Q: What is the target, and where is the site?

A: It is a DUF2853 family protein from Flavobacteriaceae. The site spans helices and loops near its N-terminus, mixing hydrophobic and charged side chains. All structures here are computed, and binding effects are judged by a model's rating of the interface, not by measurement.

Q: The target sequence is: MSKLDEKVGQYIEDVTKIVDKPDIDLLRKIAESMGPSIYNSDANTVASSDEEELKRVRKNFLVGKLGMEDSDKLNIAINAVIEKYGKSNRNKHRVVVYYLLTKYFNKEQVFK

The starting binder, a nanobody, is: EVQLVESGGGLVQAGGSLRLSCVASGITGDLYFMAWYRQPPGNERDWVATIIGDRTFYADSVKGRFTVSRDNAKNTLYLQMNSLEPEDTATYYCWDLTRRIWGQGTLVTVSS

In silico complex, binder last:
């Protein structure tokens, strides 16, 4: 059993509660693209109450990885994804947040 | 050279059961990370179930009715489908997430 696939199982558990038609292949590809950070508890979750963390999601992922134009409008998508995942869920997996944002902006081809 | 072949589909009355098989040939190694998808007539393919090692995951629409399993000695993936409903009518495909290959599909028709 690979460490990657153990983590993907955790992500499947969350994603199936959030969306009707999860794209398991995309979820695994996003996890692969993040490399070793998914195994680091300091780096593998998103604290939605932490503004600096949300700024990093915007700059590093949306702008840096997905190629989005940097603007405050990106915060709308981040907040929508956080609400969809669940405000009270303290253990928001970064891979799942990135998956939901990728789907929000239809940027699946980045992970092709 | 690597192929997945589904079988076991057919016509069944609502409330009935079917067991689908997906036989893999030309592979080296196990069927470790596998999924079942289905495509209802005129619709896109929908995720049904995933097996990763010994862990299983299911779409909400099939939980409690469908069971995915694997026999590595026979290189075969199974989907046991119980309490079938007309909405389960679809072509069912197995998908190897590691090797990224689809099977040919097997048609399941559930009559009311």
């Amino acid at each position: 059993m690979s460490k990657l696939d153990e983590k993907v199982g955790q992500y499947i558990e969350d994603v199936t509660k959030i969306v009707d038609k999860p794209d398991i292949d995309l979820l695994r590809k996003i996890a692969e693209s993040m490399g070793p950070s998914i195994y680091n508890s300091d780096a593998n979750t998103v604290a939605s109450s932490d503004e600096e963390e949300l700024k990093r999601v915007r700059k590093n992922f949306l702008v840096g990885k997905l190629g989005m134009e940097d603007s405050d409008k990106l915060n709308i998508a981040i907040n929508a994804v956080i609400e969809k995942y669940g405000k009270s869920n303290r253990n928001k997996h970064r891979v799942v947040v990135y998956y939901l944002l990728t789907k929000y902006f239809n940027k699946e081809q980045v992970f092709k | 050279e690597v192929q997945l072949v589904e079988s076991g589909g057919g016509l069944v009355q609502a409330g009935g059961s079917l067991r689908l098989s997906c036989v893999a040939s030309g592979i080296t190694g196990d069927l470790y990370f596998m999924a079942w998808y289905r495509q209802p007539p005129g619709n896109e393919r929908d995720w049904v179930a995933t097996i990763i090692g010994d862990r299983t995951f299911y779409a909400d629409s099939v939980k409690g009715r469908f069971t995915v399993s694997r026999d590595n000695a026979k290189n075969t993936l199974y989907l046991q489908m119980n309490s079938l409903e007309p909405e389960d009518t679809a072509t069912y495909y197995c998908w190897d997430l590691t090797r990224r290959i689809w099977g040919q599909g097997t048609l399941v028709t559930v009559s009311s």

Numbering is sequential along each chain, without an antibody scheme. Each trial alters the parent sequence, the best binder so far. What does Ile52→Leu in CDR2 do?

A: Predicted binding is improved, and the swap is kept. The starting nanobody has no reliable placement on the target, whereas this variant docks with Leu52 against target Met1 and Asp5. The two side chains are isomers, so the gain probably comes from shape: leucine branches farther from the backbone.

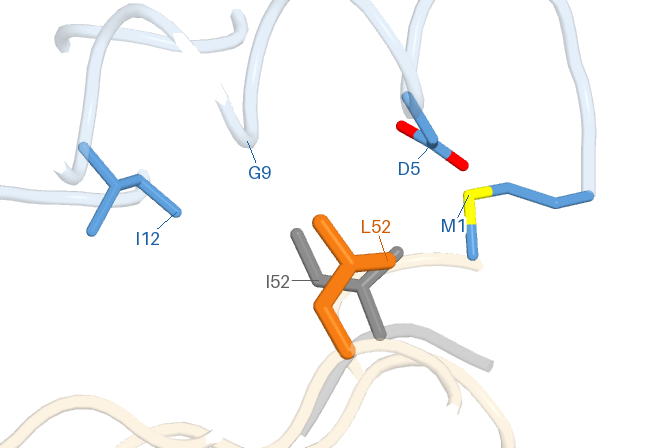
Ile52→Leu near target Met1, Asp5, Gly9 and Ile12, with the old side chain gray, the new one orange and target residues blue. Only one of the repeated predictions is pictured each time, with dashes for its possible hydrogen bonds; a bond that most other predictions lack is treated as absent in the text.

Q: What about its neighbor, Gly53→Val?

A: This is predicted to destabilize the complex greatly, so the parent sequence stays. Gly53 makes no consistent target contact, yet with valine the docking becomes uncertain. The contacts do not explain why.

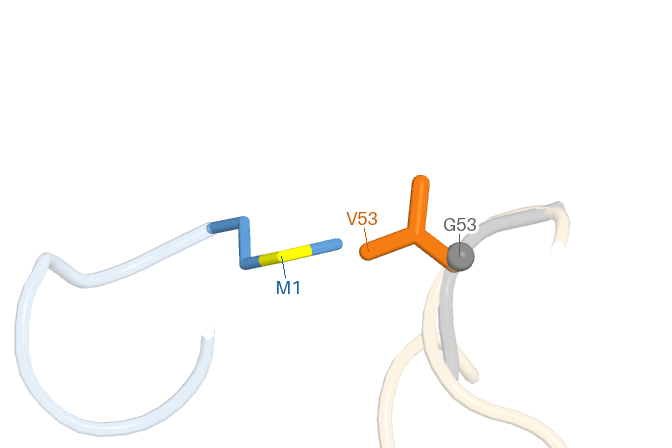
Gly53→Val beside target Met1.

Q: How does Leu97→Tyr in CDR3 fare?

A: It is superior by the score and joins Leu52 in the parent sequence. Tyrosine keeps leucine's contact with target Ile24 and adds a backbone hydrogen bond to target Arg28. That gain apparently outweighs two losses: binder Arg55's salt bridge to target Glu13, and binder Arg100's packing against target Lys29.

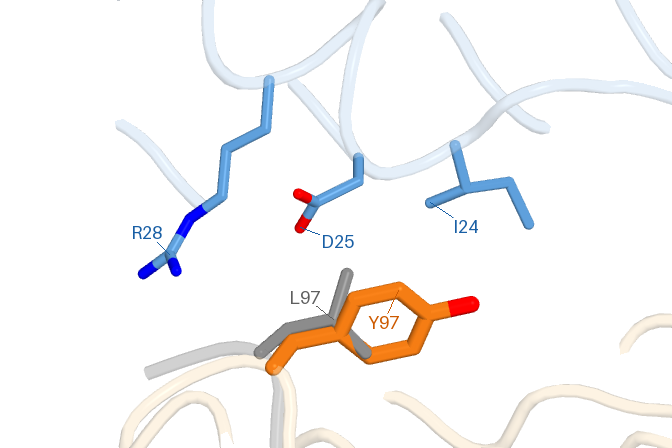
Leu97→Tyr with target Ile24, Asp25 and Arg28.

Q: And Thr98→Asp, one position along?

A: Predicted binding is sharply reduced, and the swap is dropped. Threonine only grazes target Arg28, while aspartate forms a salt bridge with it. But the nanobody shifts, and binder Phe33, Leu52 and Arg55 lose contacts with target Asp5, Met1 and Gly9, respectively. One attractive charge pair seems to cost the wider fit.

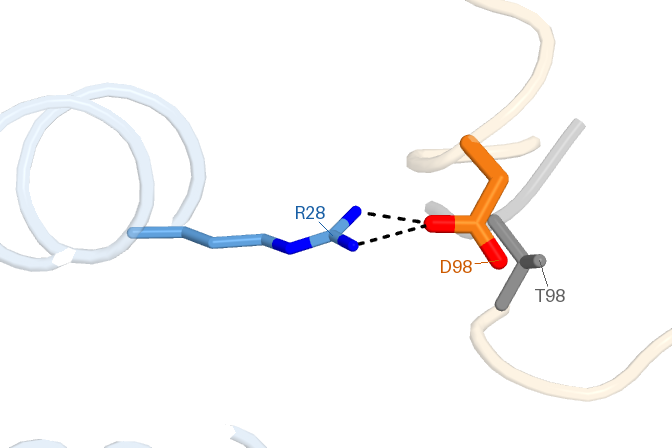
Thr98→Asp beside target Arg28.

Q: What happens with Tyr97→Lys?

A: The variant is far inferior by the score. Tyrosine lies against target Ile24 and bonds through the backbone to Arg28; with lysine, no dependable arrangement emerges. A flexible, charged chain is probably a poor cover for isoleucine, and the arginine may repel it.

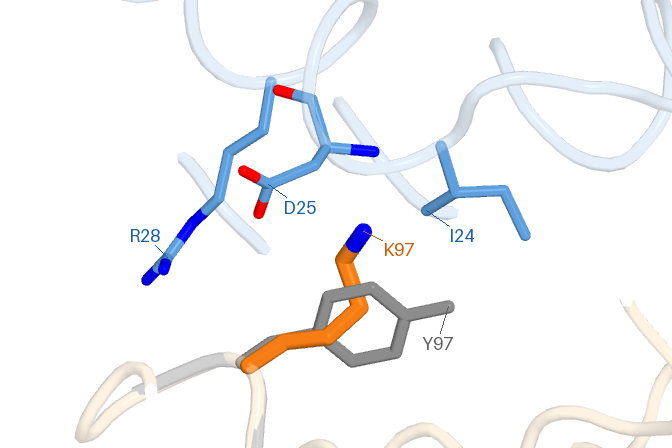
Tyr97→Lys with target Ile24, Asp25 and Arg28.

Q: What comes of Leu52→Asn + Arg55→Tyr, both in CDR2?

A: Together they are predicted to destabilize the complex severely. In the parent sequence, Leu52 touches target Met1 and Asp5, while Arg55 rests on target Gly9 and hydrogen-bonds to its backbone. The variant has no clear binding position, and either swap could be responsible.

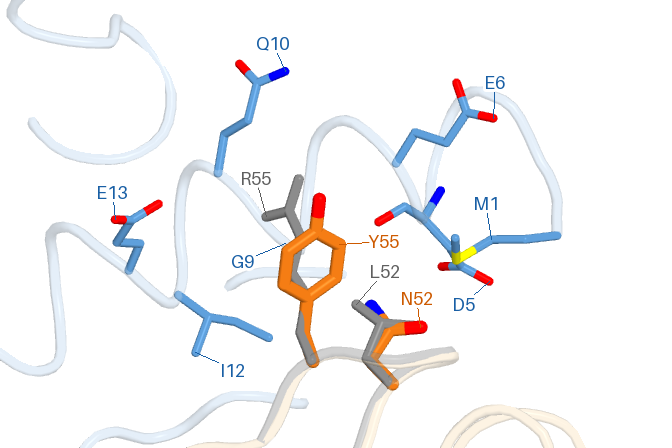
Leu52→Asn + Arg55→Tyr near target Met1, Asp5, Gly9 and Glu13.

Q: In CDR1, what does Tyr32→Lys do?

A: It leaves predicted binding much reduced. Tyrosine packs against target Met1 and hydrogen-bonds to target Asp5. Lysine could in principle pair with that aspartate, but the model cannot place the variant reliably, which suggests that the ring's packing matters.

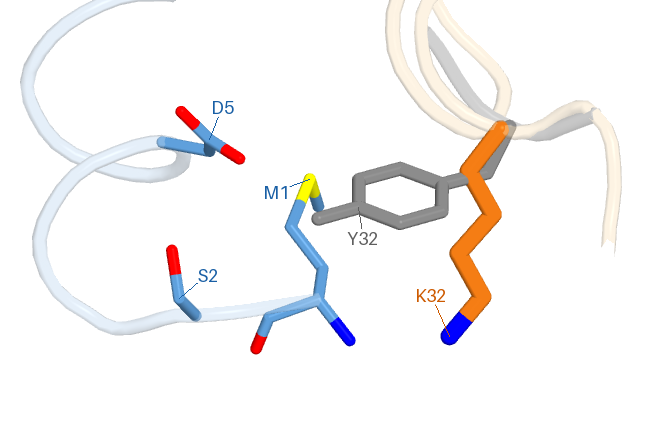
Tyr32→Lys with target Met1, Ser2 and Asp5.

Q: How about Phe33→Trp + Leu52→Lys, across CDR1 and CDR2?

A: By the score, this trial is far inferior. Phe33 sits among target Asp5, Ile12, Ile24 and Arg28, and Leu52 covers target Met1 and Asp5; the variant lacks a convincing docked position. Tryptophan may be too bulky, or lysine too polar, but the trial cannot separate them.

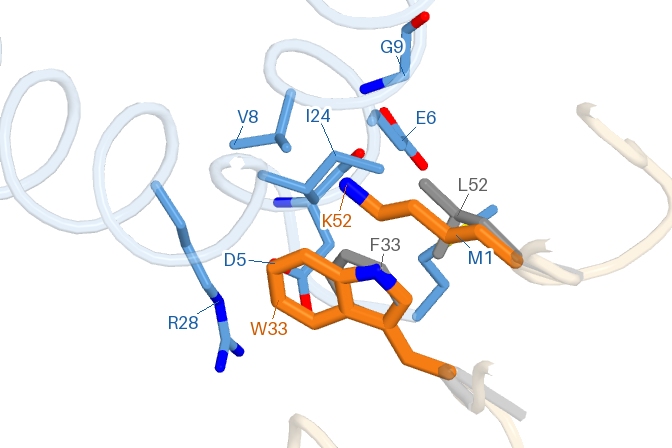
Phe33→Trp + Leu52→Lys near target Met1, Asp5, Val8, Ile24 and Arg28.

Q: What is the result of Tyr32→Trp?

A: Predicted binding is essentially unchanged, and the parent sequence keeps tyrosine. Tryptophan still lies against target Met1 but gives up the hydrogen bond to Asp5. Taken with the lysine trial, this suggests that an aromatic face on the methionine counts for more than that bond.

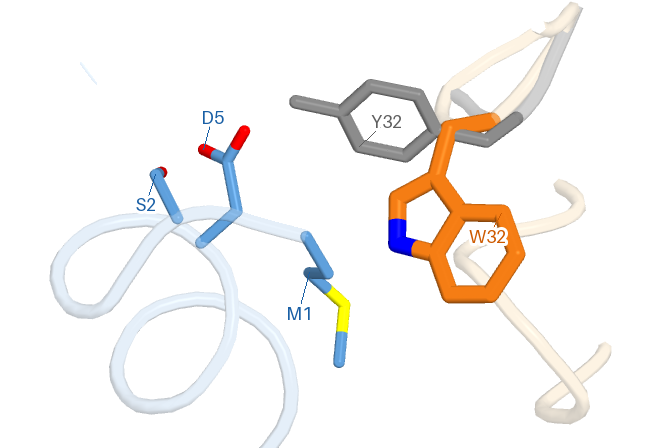
Tyr32→Trp with target Met1, Ser2 and Asp5.

Q: And Phe57→Thr in CDR2?

A: This swap is predicted to destabilize the complex strongly. Phenylalanine rests on target Ile12 and Glu13, and with threonine the nanobody's placement becomes doubtful. A small, polar side chain probably cannot cover that stretch of helix.

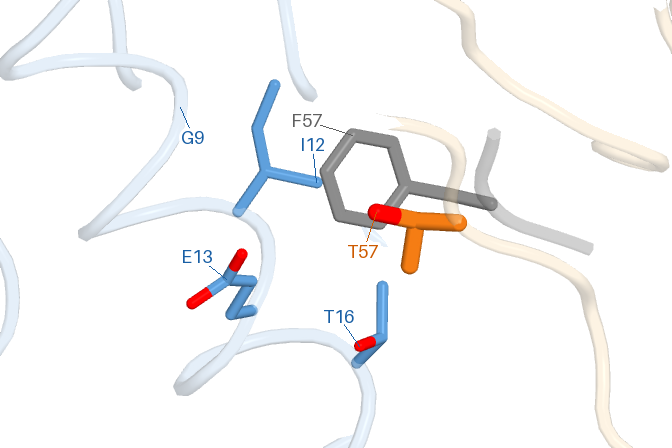
Phe57→Thr near target Gly9, Ile12, Glu13 and Thr16.

Q: How does Arg100→Tyr in CDR3 compare?

A: It is much inferior by the score. Arginine forms a salt bridge with target Asp25, although it also sits near the positive target Lys29. Tyrosine removes both the attraction and the repulsion, and no reliable complex results, so the salt bridge appears to matter more.

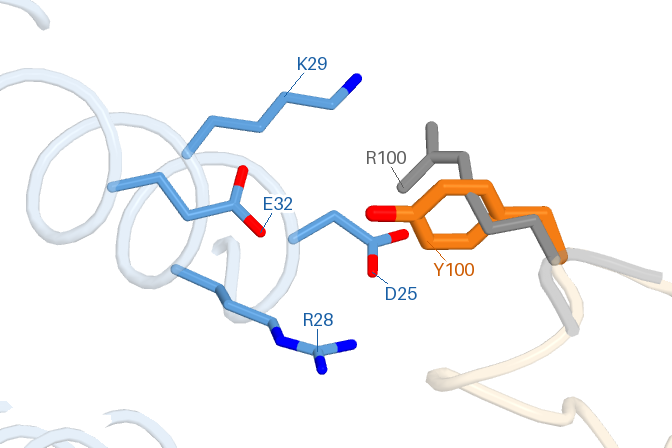
Arg100→Tyr with target Asp25, Arg28, Lys29 and Glu32.

Q: What about Leu52→Glu?

A: Predicted binding is greatly reduced. Leucine's packing against target Met1 and Asp5 gives way to uncertain docking. Glutamate would bring a negative charge beside the aspartate and offer the methionine less nonpolar surface, both plausible penalties.

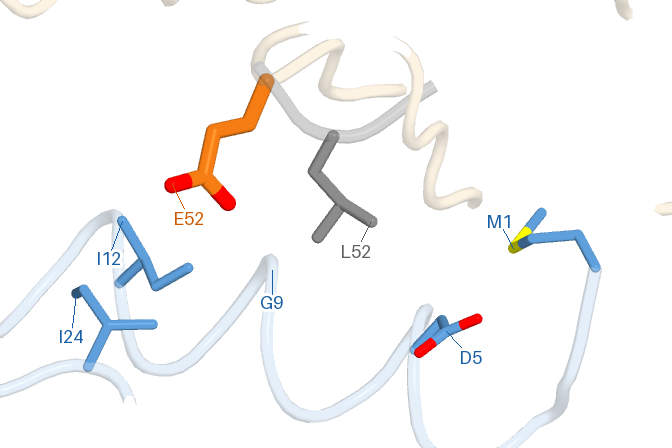
Leu52→Glu near target Met1, Asp5, Gly9 and Ile12.

Q: What does Tyr97→Glu give?

A: A large reduction in predicted binding. Tyrosine's contacts with target Ile24 and Arg28 have no clear replacement, since the variant cannot be placed with confidence. Target Asp25 may repel glutamate, but lysine also fares badly here, so exchanging the ring for any charge is the likelier problem.

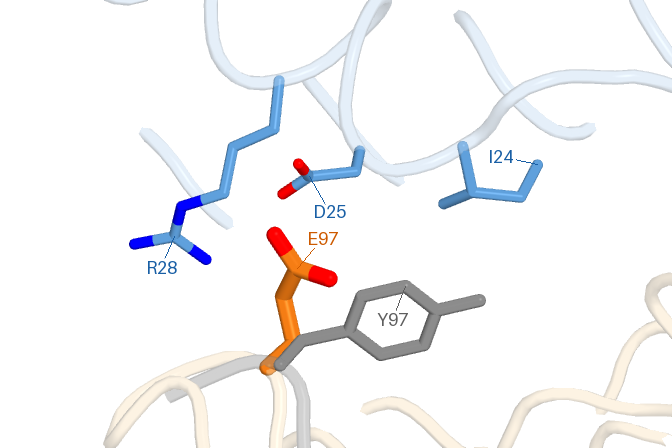
Tyr97→Glu with target Ile24, Asp25 and Arg28.

Q: And Arg55→Tyr + Tyr97→Asp?

A: The pair is predicted to destabilize the complex markedly. It replaces the residue touching target Gly9 and the one touching target Ile24 and Arg28, leaving no well-defined binding mode. Aspartate fits the pattern of other charges at position 97, though its effect is not isolated.

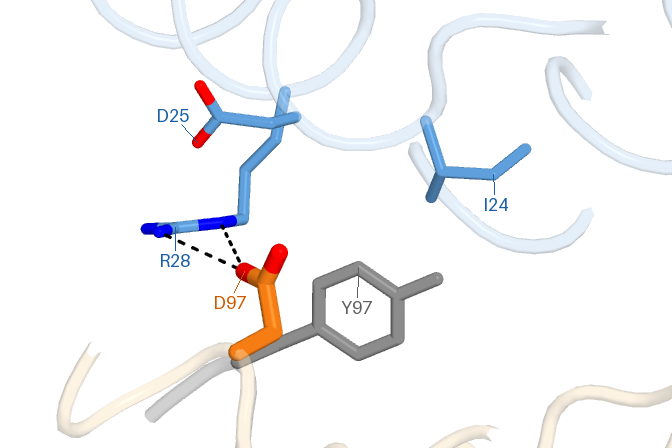
Tyr97→Asp with target Ile24, Asp25 and Arg28.

Q: What happens with Tyr97→Phe?

A: Predicted binding is greatly improved, and Phe97 enters the parent sequence alongside Leu52. It retains the packing against target Ile24 and the backbone hydrogen bond to Arg28, and now also touches Asp25. Elsewhere, binder Tyr32 gains packing against target Asp5, and binder Arg55 recovers its salt bridge with target Glu13. Only a hydroxyl is removed, so the plain ring presumably seats better and lets the surrounding interface adjust.

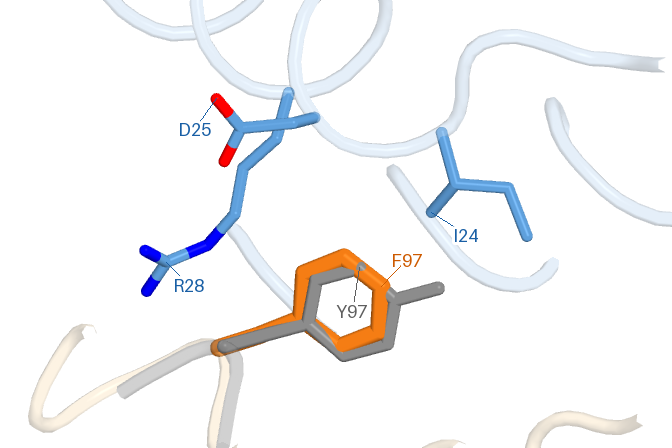
Tyr97→Phe with target Ile24, Asp25 and Arg28.

Q: How does Gly53→Val + Phe57→Trp in CDR2 fare?

A: The pair is predicted to stabilize the complex, and both swaps are kept. Valine packs against target Met1, which glycine only brushes. Tryptophan keeps phenylalanine's contact with target Ile12, reaches Thr16, and hydrogen-bonds to Glu13, something its ring NH makes possible. Meanwhile binder Trp47 loses contact with target Thr16, and binder Arg55 loses its packing and hydrogen bond at target Gly9.

Neither swap can take the credit alone. Gly53→Val by itself is far inferior in an earlier parent sequence, so either its effect depends on its surroundings or tryptophan compensates for it.

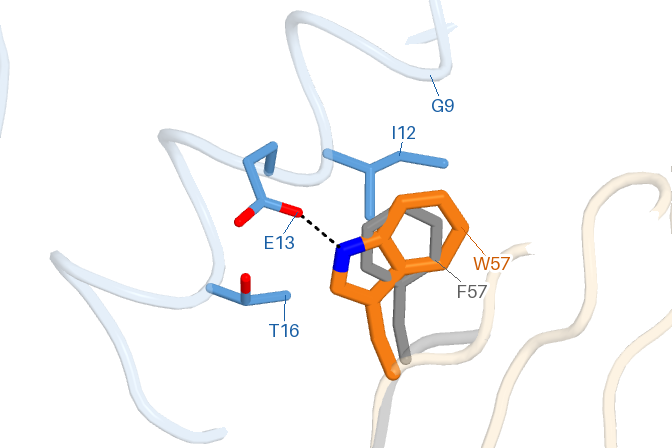
Phe57→Trp near target Gly9, Ile12, Glu13 and Thr16.

Q: Which design is best overall?

A: The one carrying Ile52→Leu + Gly53→Val + Phe57→Trp + Leu97→Phe. It is far superior to the start by the score, and its interface is predicted with confidence.

Its sequence is: EVQLVESGGGLVQAGGSLRLSCVASGITGDLYFMAWYRQPPGNERDWVATILVDRTWYADSVKGRFTVSRDNAKNTLYLQMNSLEPEDTATYYCWDFTRRIWGQGTLVTVSS

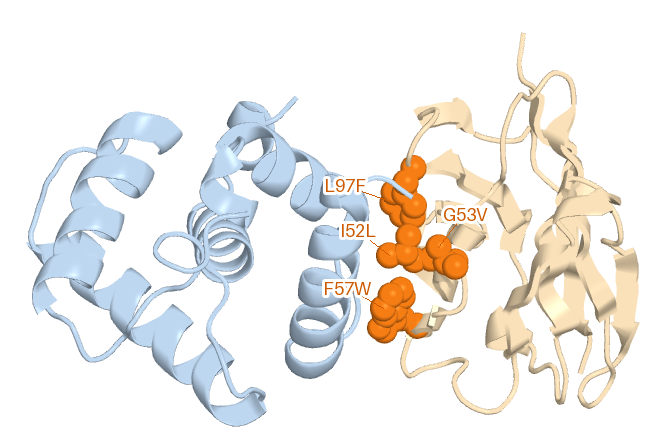
The whole final complex, with the target pale blue, the binder pale orange and side chains that differ from the start as orange spheres.

Q: What does this target want from a binder?

A: The predictions favor well-fitted hydrophobic side chains, flanked by charge pairs. On target Ile24, binder position 97 does best with phenylalanine, ahead of tyrosine and then leucine. Around target Met1, they favor leucine at binder position 52 and tyrosine or tryptophan at 32. Position 57 calls for a large ring over target Ile12, with tryptophan favored in company with binder Val53.

Binder Phe33 spans target Asp5, Val8, Ile12 and Ile24, while binder Arg100 and Arg55 pair with target Asp25 and Glu13; of these three, only Arg100 is varied alone. Untested positions also make modelled contacts: binder Thr50 and framework Trp47 lie against target Ile24, and framework Asp46 pairs with target Lys21.

The predictions disfavor lysine at 32, glutamate at 52, either charge at 97, threonine at 57 and tyrosine at 100. They also argue against aspartate at 98, whose new salt bridge comes with a shifted nanobody and lost contacts elsewhere.